Substitutions in a minibinder against CcmA

The target is the bacterial cell shape determination protein CcmA.

Target sequence: MFGKKNESKPLGRIDSLIGAGTRIEGSVYFTGGLRIDGEIKGSILAADGASSSMLVLSEHARIEGAVSVAHLVTNGTVVGPVAVTQSLEMQSKAQIVGDVEYAVIEMHQGAVIEGRLLHSANKPVELKLATSA

Starting binder sequence: GPSVEAFFDEKGYLAASFDGEVPRMGVSRRSLRRSRSAEEVRHAAEVLFELASSRLGRPLSAAEARELEREMLRLWRAV

All structures, and all judgments of whether a substitution strengthens, weakens or preserves binding, are computed rather than measured.

Step 1 makes Tyr13Val, Gly26Trp and Glu46Gln in the starting binder, the initial reference. Put simply, they are predicted to make it stick less tightly. In the reference, binder Tyr13 rests against target Val112, Gly26 in strand 3 forms backbone hydrogen bonds with target Ala111 and Ile113, and Glu46 has no stable partner. The variant cannot be placed reliably on the target, but a bulky tryptophan may disturb that backbone pairing.

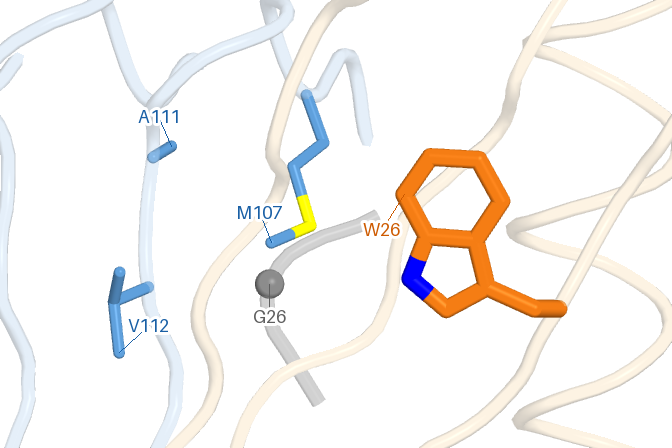
Gly26Trp on the reference pose near target Met107, Ala111 and Val112, with the old residue gray, the new orange and target residues blue. Here and below, any dashes link polar atoms that lie close in one sampled model; the text follows the consensus of the predictions, so the two can differ.

Carrying Arg24Thr and Ser28Arg in step 2, the binder is predicted to bind worse than the reference. Its Arg24 originally grazes target Gln109, and its loop residue Ser28 hydrogen-bonds to target Glu114. The new contacts are uncertain; arginine complements glutamate in charge but may be too long here.

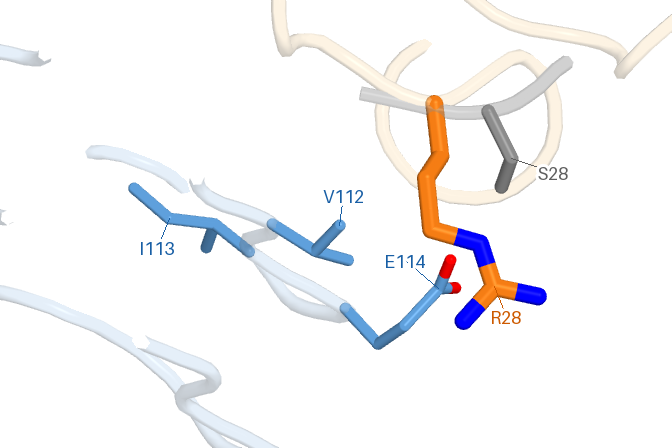
Ser28Arg on the reference pose, with target Val112, Ile113 and Glu114.

In step 3, Met25Phe, Ser31Ile and His43Met reduce predicted binding. Beforehand, binder Met25 and His43 lie against target Met107 and His119, respectively, and Ser31 in helix 1 hydrogen-bonds to the target backbone at Gly115. Isoleucine lacks serine's hydroxyl, one possible cause among the three changes.

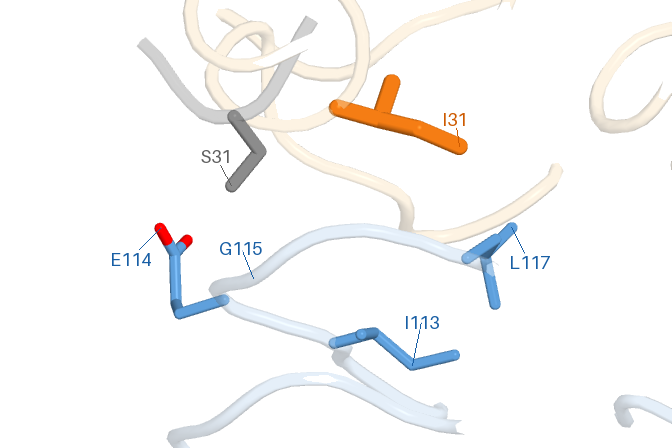
Ser31Ile on the reference pose, with target Ile113, Glu114, Gly115 and Leu117.

Once Arg24Met, His43Gln and Val47Thr are introduced in step 4, the modelled interaction weakens. In the reference, Val47 in binder helix 2 nestles against target Ile105 and Met107. Threonine would bring a hydroxyl to this nonpolar patch, though its effect cannot be separated from the changes beside target Gln109 and His119.

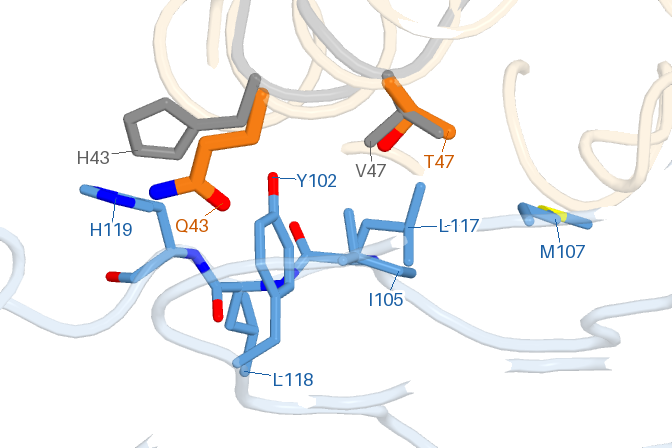
Val47Thr and His43Gln on the reference pose, with target Tyr102, Ile105, Met107 and Leu117 to His119.

Step 5, Arg24Leu with Leu51Phe, is expected to loosen the binder's hold. The original residues only brush target Gln109 and Met107, respectively. No dependable pose emerges, and such light contacts do not explain the loss.

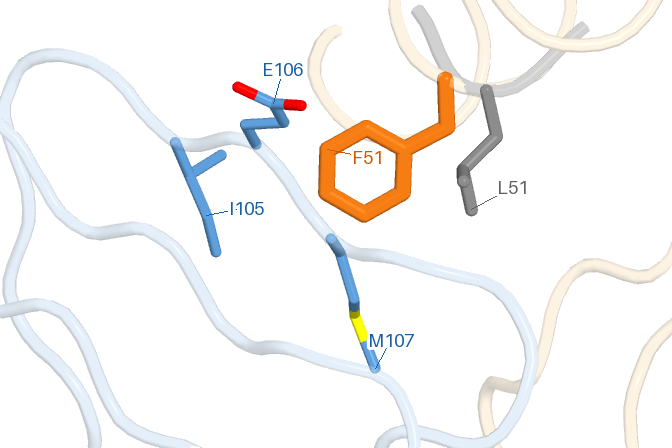
Leu51Phe on the reference pose, with target Ile105, Glu106 and Met107.

With Glu40Gln and Leu51Tyr in step 6, predicted binding is worse than for the reference. Glu40 in binder helix 2 forms a salt bridge with target Arg116 and leans on target Leu118. Neutral glutamine would forfeit the charge pairing, while tyrosine adds bulk near target Met107; either could contribute.

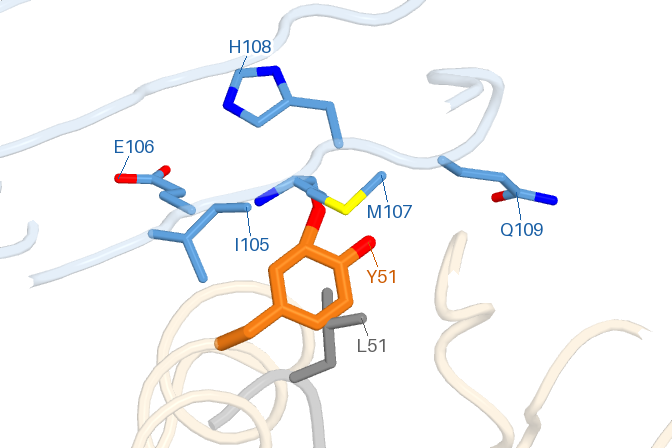
Leu51Tyr, with target Ile105 through Gln109.

In step 7, Ser28Glu, Ala44Gln and Leu51Phe lower computed binding. Glutamate would put a negative charge where binder Ser28 bonds to the likewise negative target Glu114. The larger residues at binder positions 44 and 51 might also crowd light contacts with target Leu117 and Met107.

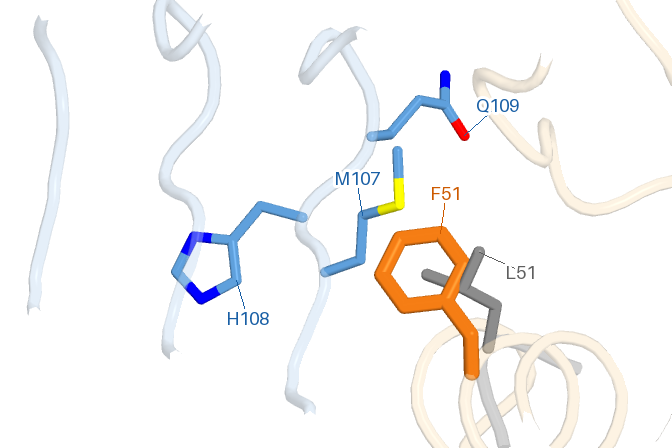
Leu51Phe on the reference pose, with target Met107, His108 and Gln109.

When Ser54Arg is introduced alone in step 8, the predicted interaction weakens. Ser54 in binder helix 2 has no lasting contact to lose, and the variant's placement is uncertain, so the contacts offer no explanation in this background.

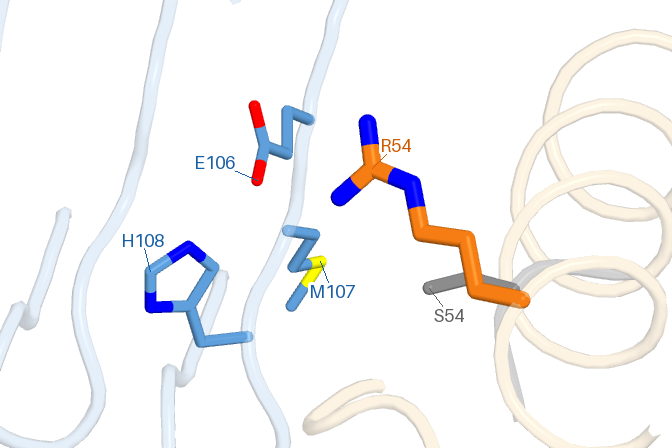
Ser54Arg on the reference pose, with target Glu106, Met107 and His108.

Step 9 combines Arg24Ser, Glu40Trp and His43Leu, which are predicted to make the binder stick less tightly. Tryptophan cannot keep the salt bridge to target Arg116, and the other substitutions alter side chains facing target Gln109 and His119. Added hydrophobicity apparently fails to compensate.

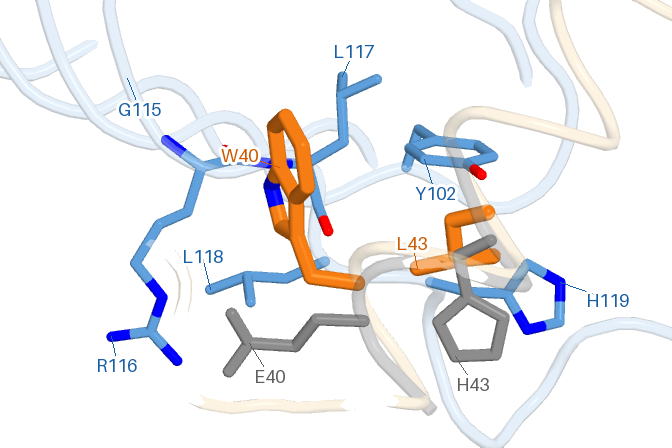
His43Leu and Glu40Trp on the reference pose, with target Tyr102 and Gly115 through His119.

Carrying only Glu40Gln in step 10, the binder is expected to bind worse than the reference. Glutamine keeps roughly the size of glutamate without its charge. Although the new contacts are unresolved, this isolated change suggests that the salt bridge to target Arg116 matters.

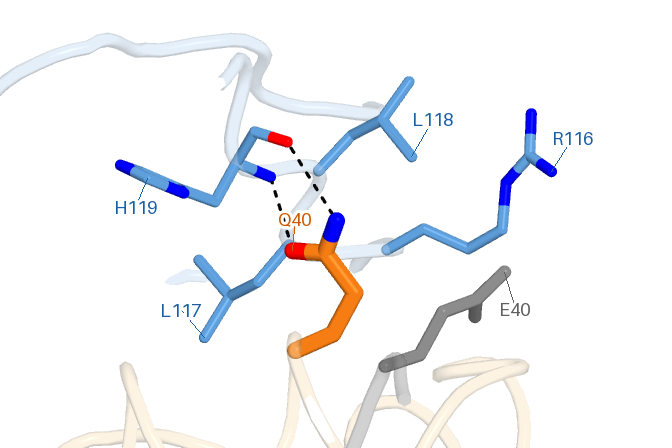
Glu40Gln, with target Arg116, Leu117, Leu118 and His119.

In step 11, Arg34Leu and Val47Ala reduce modelled binding. In the reference, Arg34 in binder helix 1 forms a salt bridge with target Asp99 and lies along target Arg116. Leucine gives up that bridge, and alanine would reach less far toward target Ile105 and Met107. This pair alone does not show which change is costly.

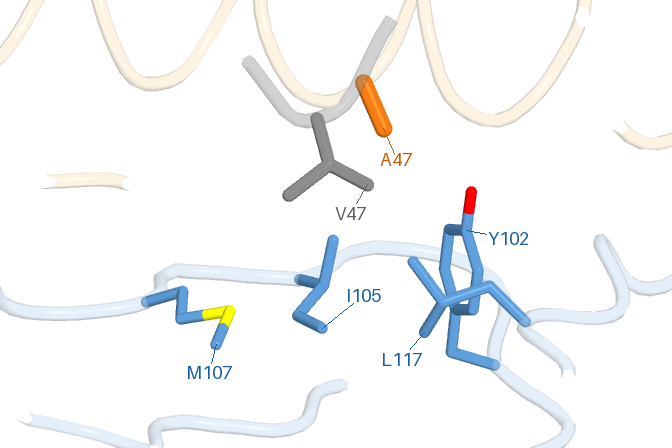
Val47Ala on the reference pose, with target Tyr102, Ile105, Met107 and Leu117.

Once Val27Thr, Arg36Trp and Arg55Thr are introduced in step 12, the computed interaction weakens. Originally, binder loop residues Val27 and Arg36 meet target Ile113 (lightly) and Arg116, while binder Arg55 hydrogen-bonds to target Gln109. Polarity beside the isoleucine, excess bulk in the loop and a lost hydrogen bond are all plausible causes.

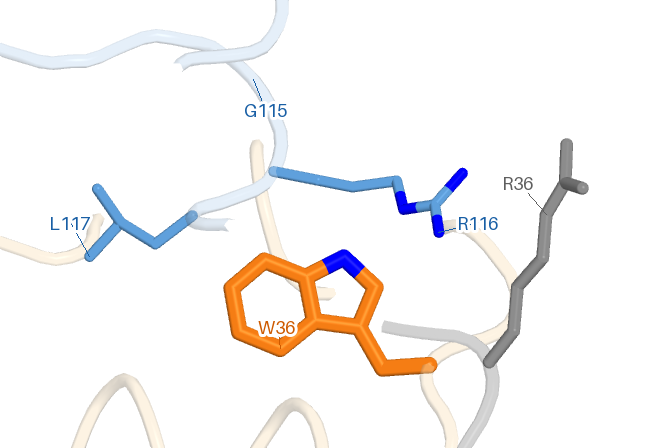
Arg36Trp on the reference pose, with target Gly115, Arg116 and Leu117.

Step 13, Ser31Glu, makes the predicted hold on the target less tight. The binder's serine can donate a hydrogen bond to the target backbone at Gly115. A charged glutamate side chain cannot, and it may also be repelled by target Glu114. The starting binder remains the reference.

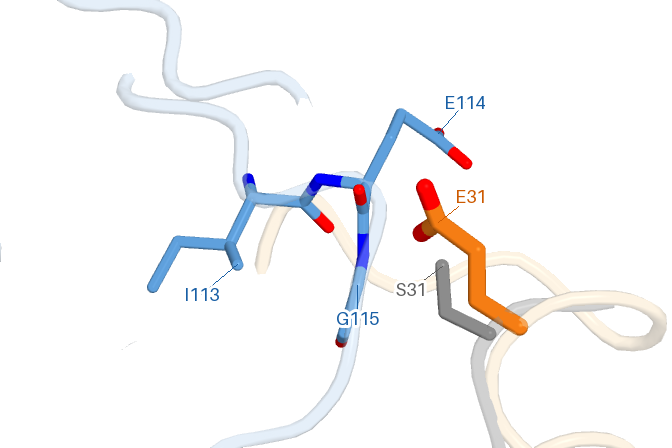
Ser31Glu on the reference pose, with target Ile113, Glu114 and Gly115.

Carrying Val27Ile, Arg34Leu and Arg36Lys in step 14, the binder is predicted to bind far better than the reference. Its Ile27 presses against target Ile113, which the shorter valine hardly reaches. Leu34 loses the salt bridge to target Asp99 but covers target Gly115 and Arg116, and Lys36 keeps contact with that arginine. Elsewhere, binder Arg24 settles against target Gln109, and His43 gains a hydrogen bond to target His119.

Fuller nonpolar packing and less positive charge around target Arg116 may explain the gain, though no substitution is isolated. Since Arg34Leu is accommodated here, Val47Ala becomes the likelier liability in step 11. All three substitutions are carried forward in the new reference.

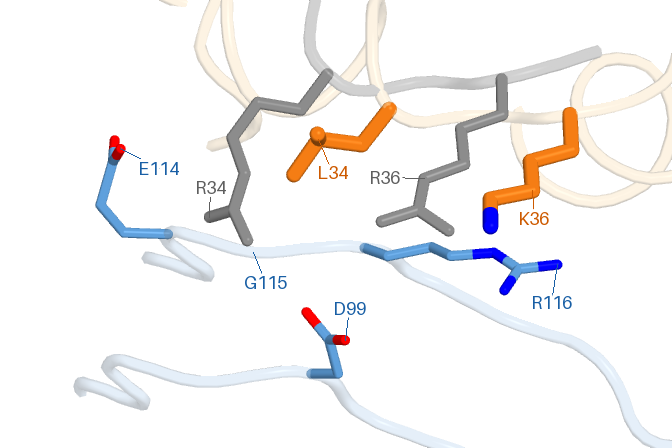
Arg34Leu and Arg36Lys, with target Asp99, Glu114, Gly115 and Arg116.

In step 15, Ser54Arg and Glu67Arg boost predicted binding. Unlike serine, binder Arg54 reaches the target, lying against the oppositely charged Glu106 and hydrogen-bonding to the backbone of Met107. Binder position 67, in helix 3, makes no persistent contact before or after. The contacts point to Arg54, yet Ser54Arg alone is unfavorable in step 8, so any benefit may depend on the step 14 substitutions or on Glu67Arg. Both arginines join the reference.

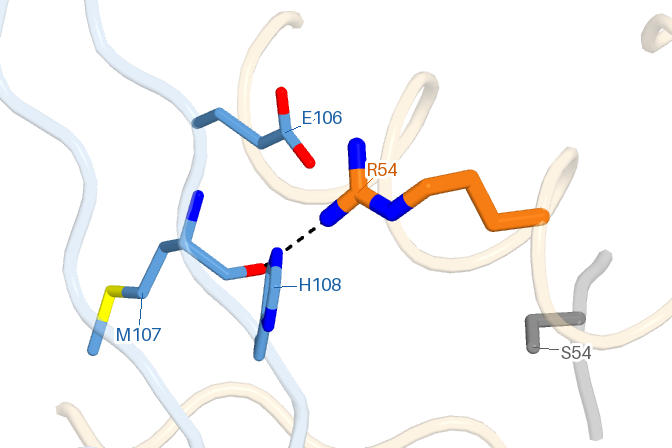
Ser54Arg, with target Glu106, Met107 and His108.

Once Glu50Ile is introduced in step 16, the modelled interaction weakens sharply. Glu50 in binder helix 2 only skims target Ile105 and Leu127, and the variant has no reliable pose. These contacts do not account for so large a loss, and the reference keeps its glutamate.

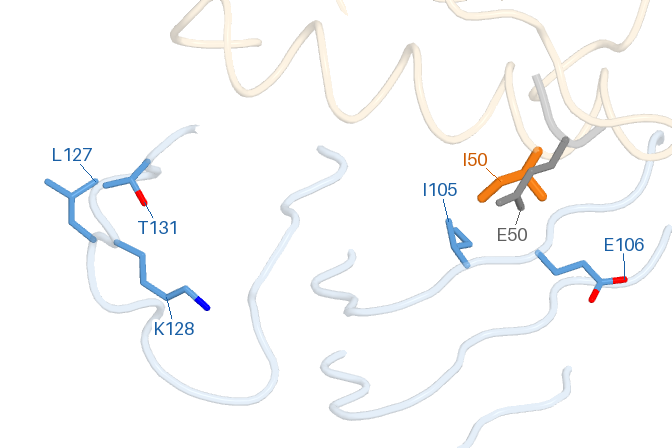
Glu50Ile, with target Ile105, Glu106, Leu127, Lys128 and Thr131.

Step 17, Pro23Val, is predicted to make the binder stick more tightly. Either residue, in binder strand 3, makes only glancing contact with target Gln109, but binder Ser31 gains a hydrogen bond to target Glu114. The effect may be indirect, as valine suits a strand and restores the backbone NH that proline lacks. This variant becomes the reference.

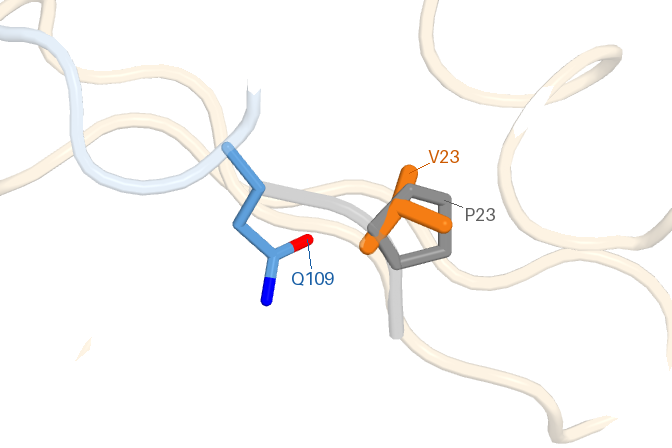
Pro23Val, with target Gln109.

With Glu40Trp and Arg55Tyr in step 18, the binder is expected to bind far worse than the reference. Tryptophan removes the charge that pairs with target Arg116, and tyrosine replaces an arginine that now rests against target Gln109. The effects are not separable, but every variant lacking binder Glu40 fares worse.

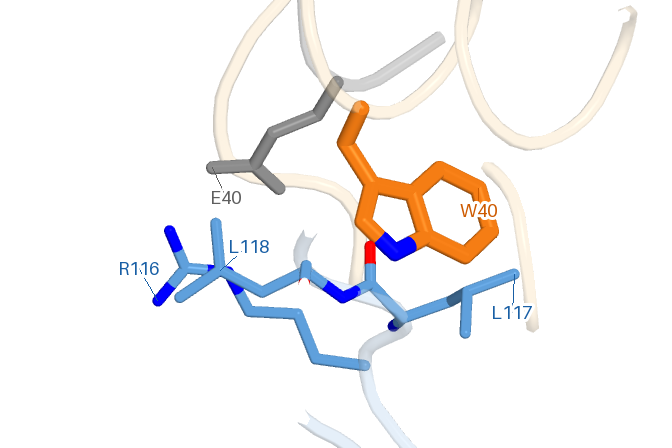
Glu40Trp on the reference pose, with target Arg116, Leu117 and Leu118.

In step 19, Val47Asn greatly reduces predicted binding. Binder Val47 sits against target Ile105 in the reference, where a polar amide would probably shed water without finding hydrogen-bond partners. Together with the threonine and alanine variants, this suggests a need for a nonpolar side chain of sufficient size.

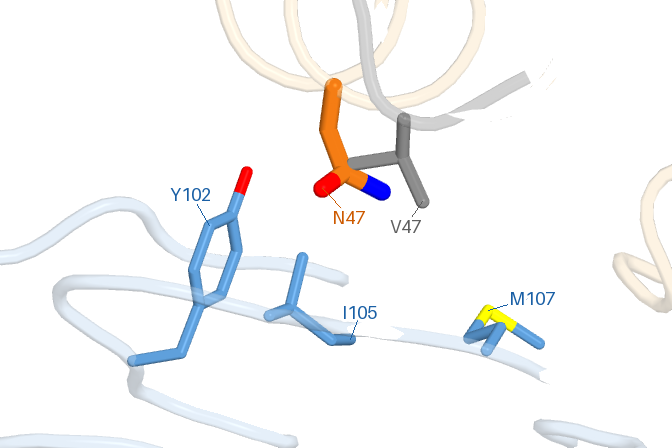
Val47Asn, with target Tyr102, Ile105 and Met107.

The best design overall is that of step 17, predicted to bind far better than the starting binder and with a confidently modelled interface. It carries Pro23Val, Val27Ile, Arg34Leu, Arg36Lys, Ser54Arg and Glu67Arg.

Final binder sequence: GPSVEAFFDEKGYLAASFDGEVVRMGISRRSLRLSKSAEEVRHAAEVLFELASRRLGRPLSAAEARRLEREMLRLWRAV

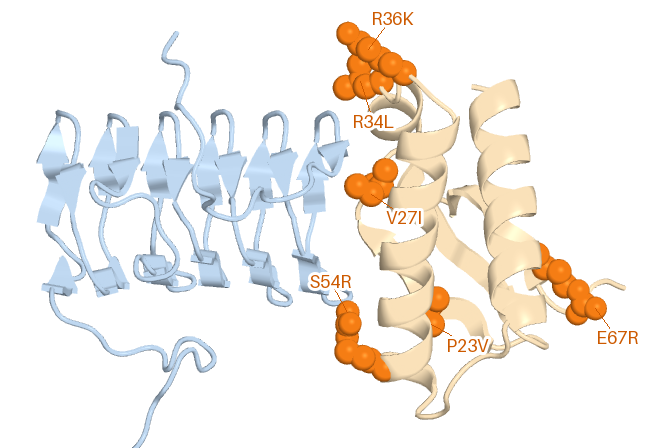
The final complex, with the target pale blue, the binder pale orange and the side chains that differ from the start as orange spheres.

Against CcmA, the predictions favor a binder strand that pairs through Gly26 with the backbone of target Ala111 and Ile113, with valine preferred to proline at binder position 23. Around it they favor hydrophobic packing: binder Tyr13, Met25, Ile27 and Val47 meet target Val112, Met107, Ile113 and Ile105, respectively, and binder Leu34 covers target Gly115 and Arg116. Binder His43 lies against target His119, while binder Arg24, Leu51 and Arg55 gather around target Gln109.

The favored polar contacts are a negative charge at binder position 40 for target Arg116, and small hydroxyl side chains at binder positions 28 and 31 for target Glu114 and the adjoining backbone. Binder Arg54 beside target Glu106 is favored only in the company of other substitutions. The predictions argue most directly against neutralizing binder Glu40, making position 47 polar, placing glutamate at 31 or replacing Glu50 with isoleucine. Aromatic residues at binder positions 26, 36 and 51 also appear unfavorable, though only on the evidence of combined substitutions.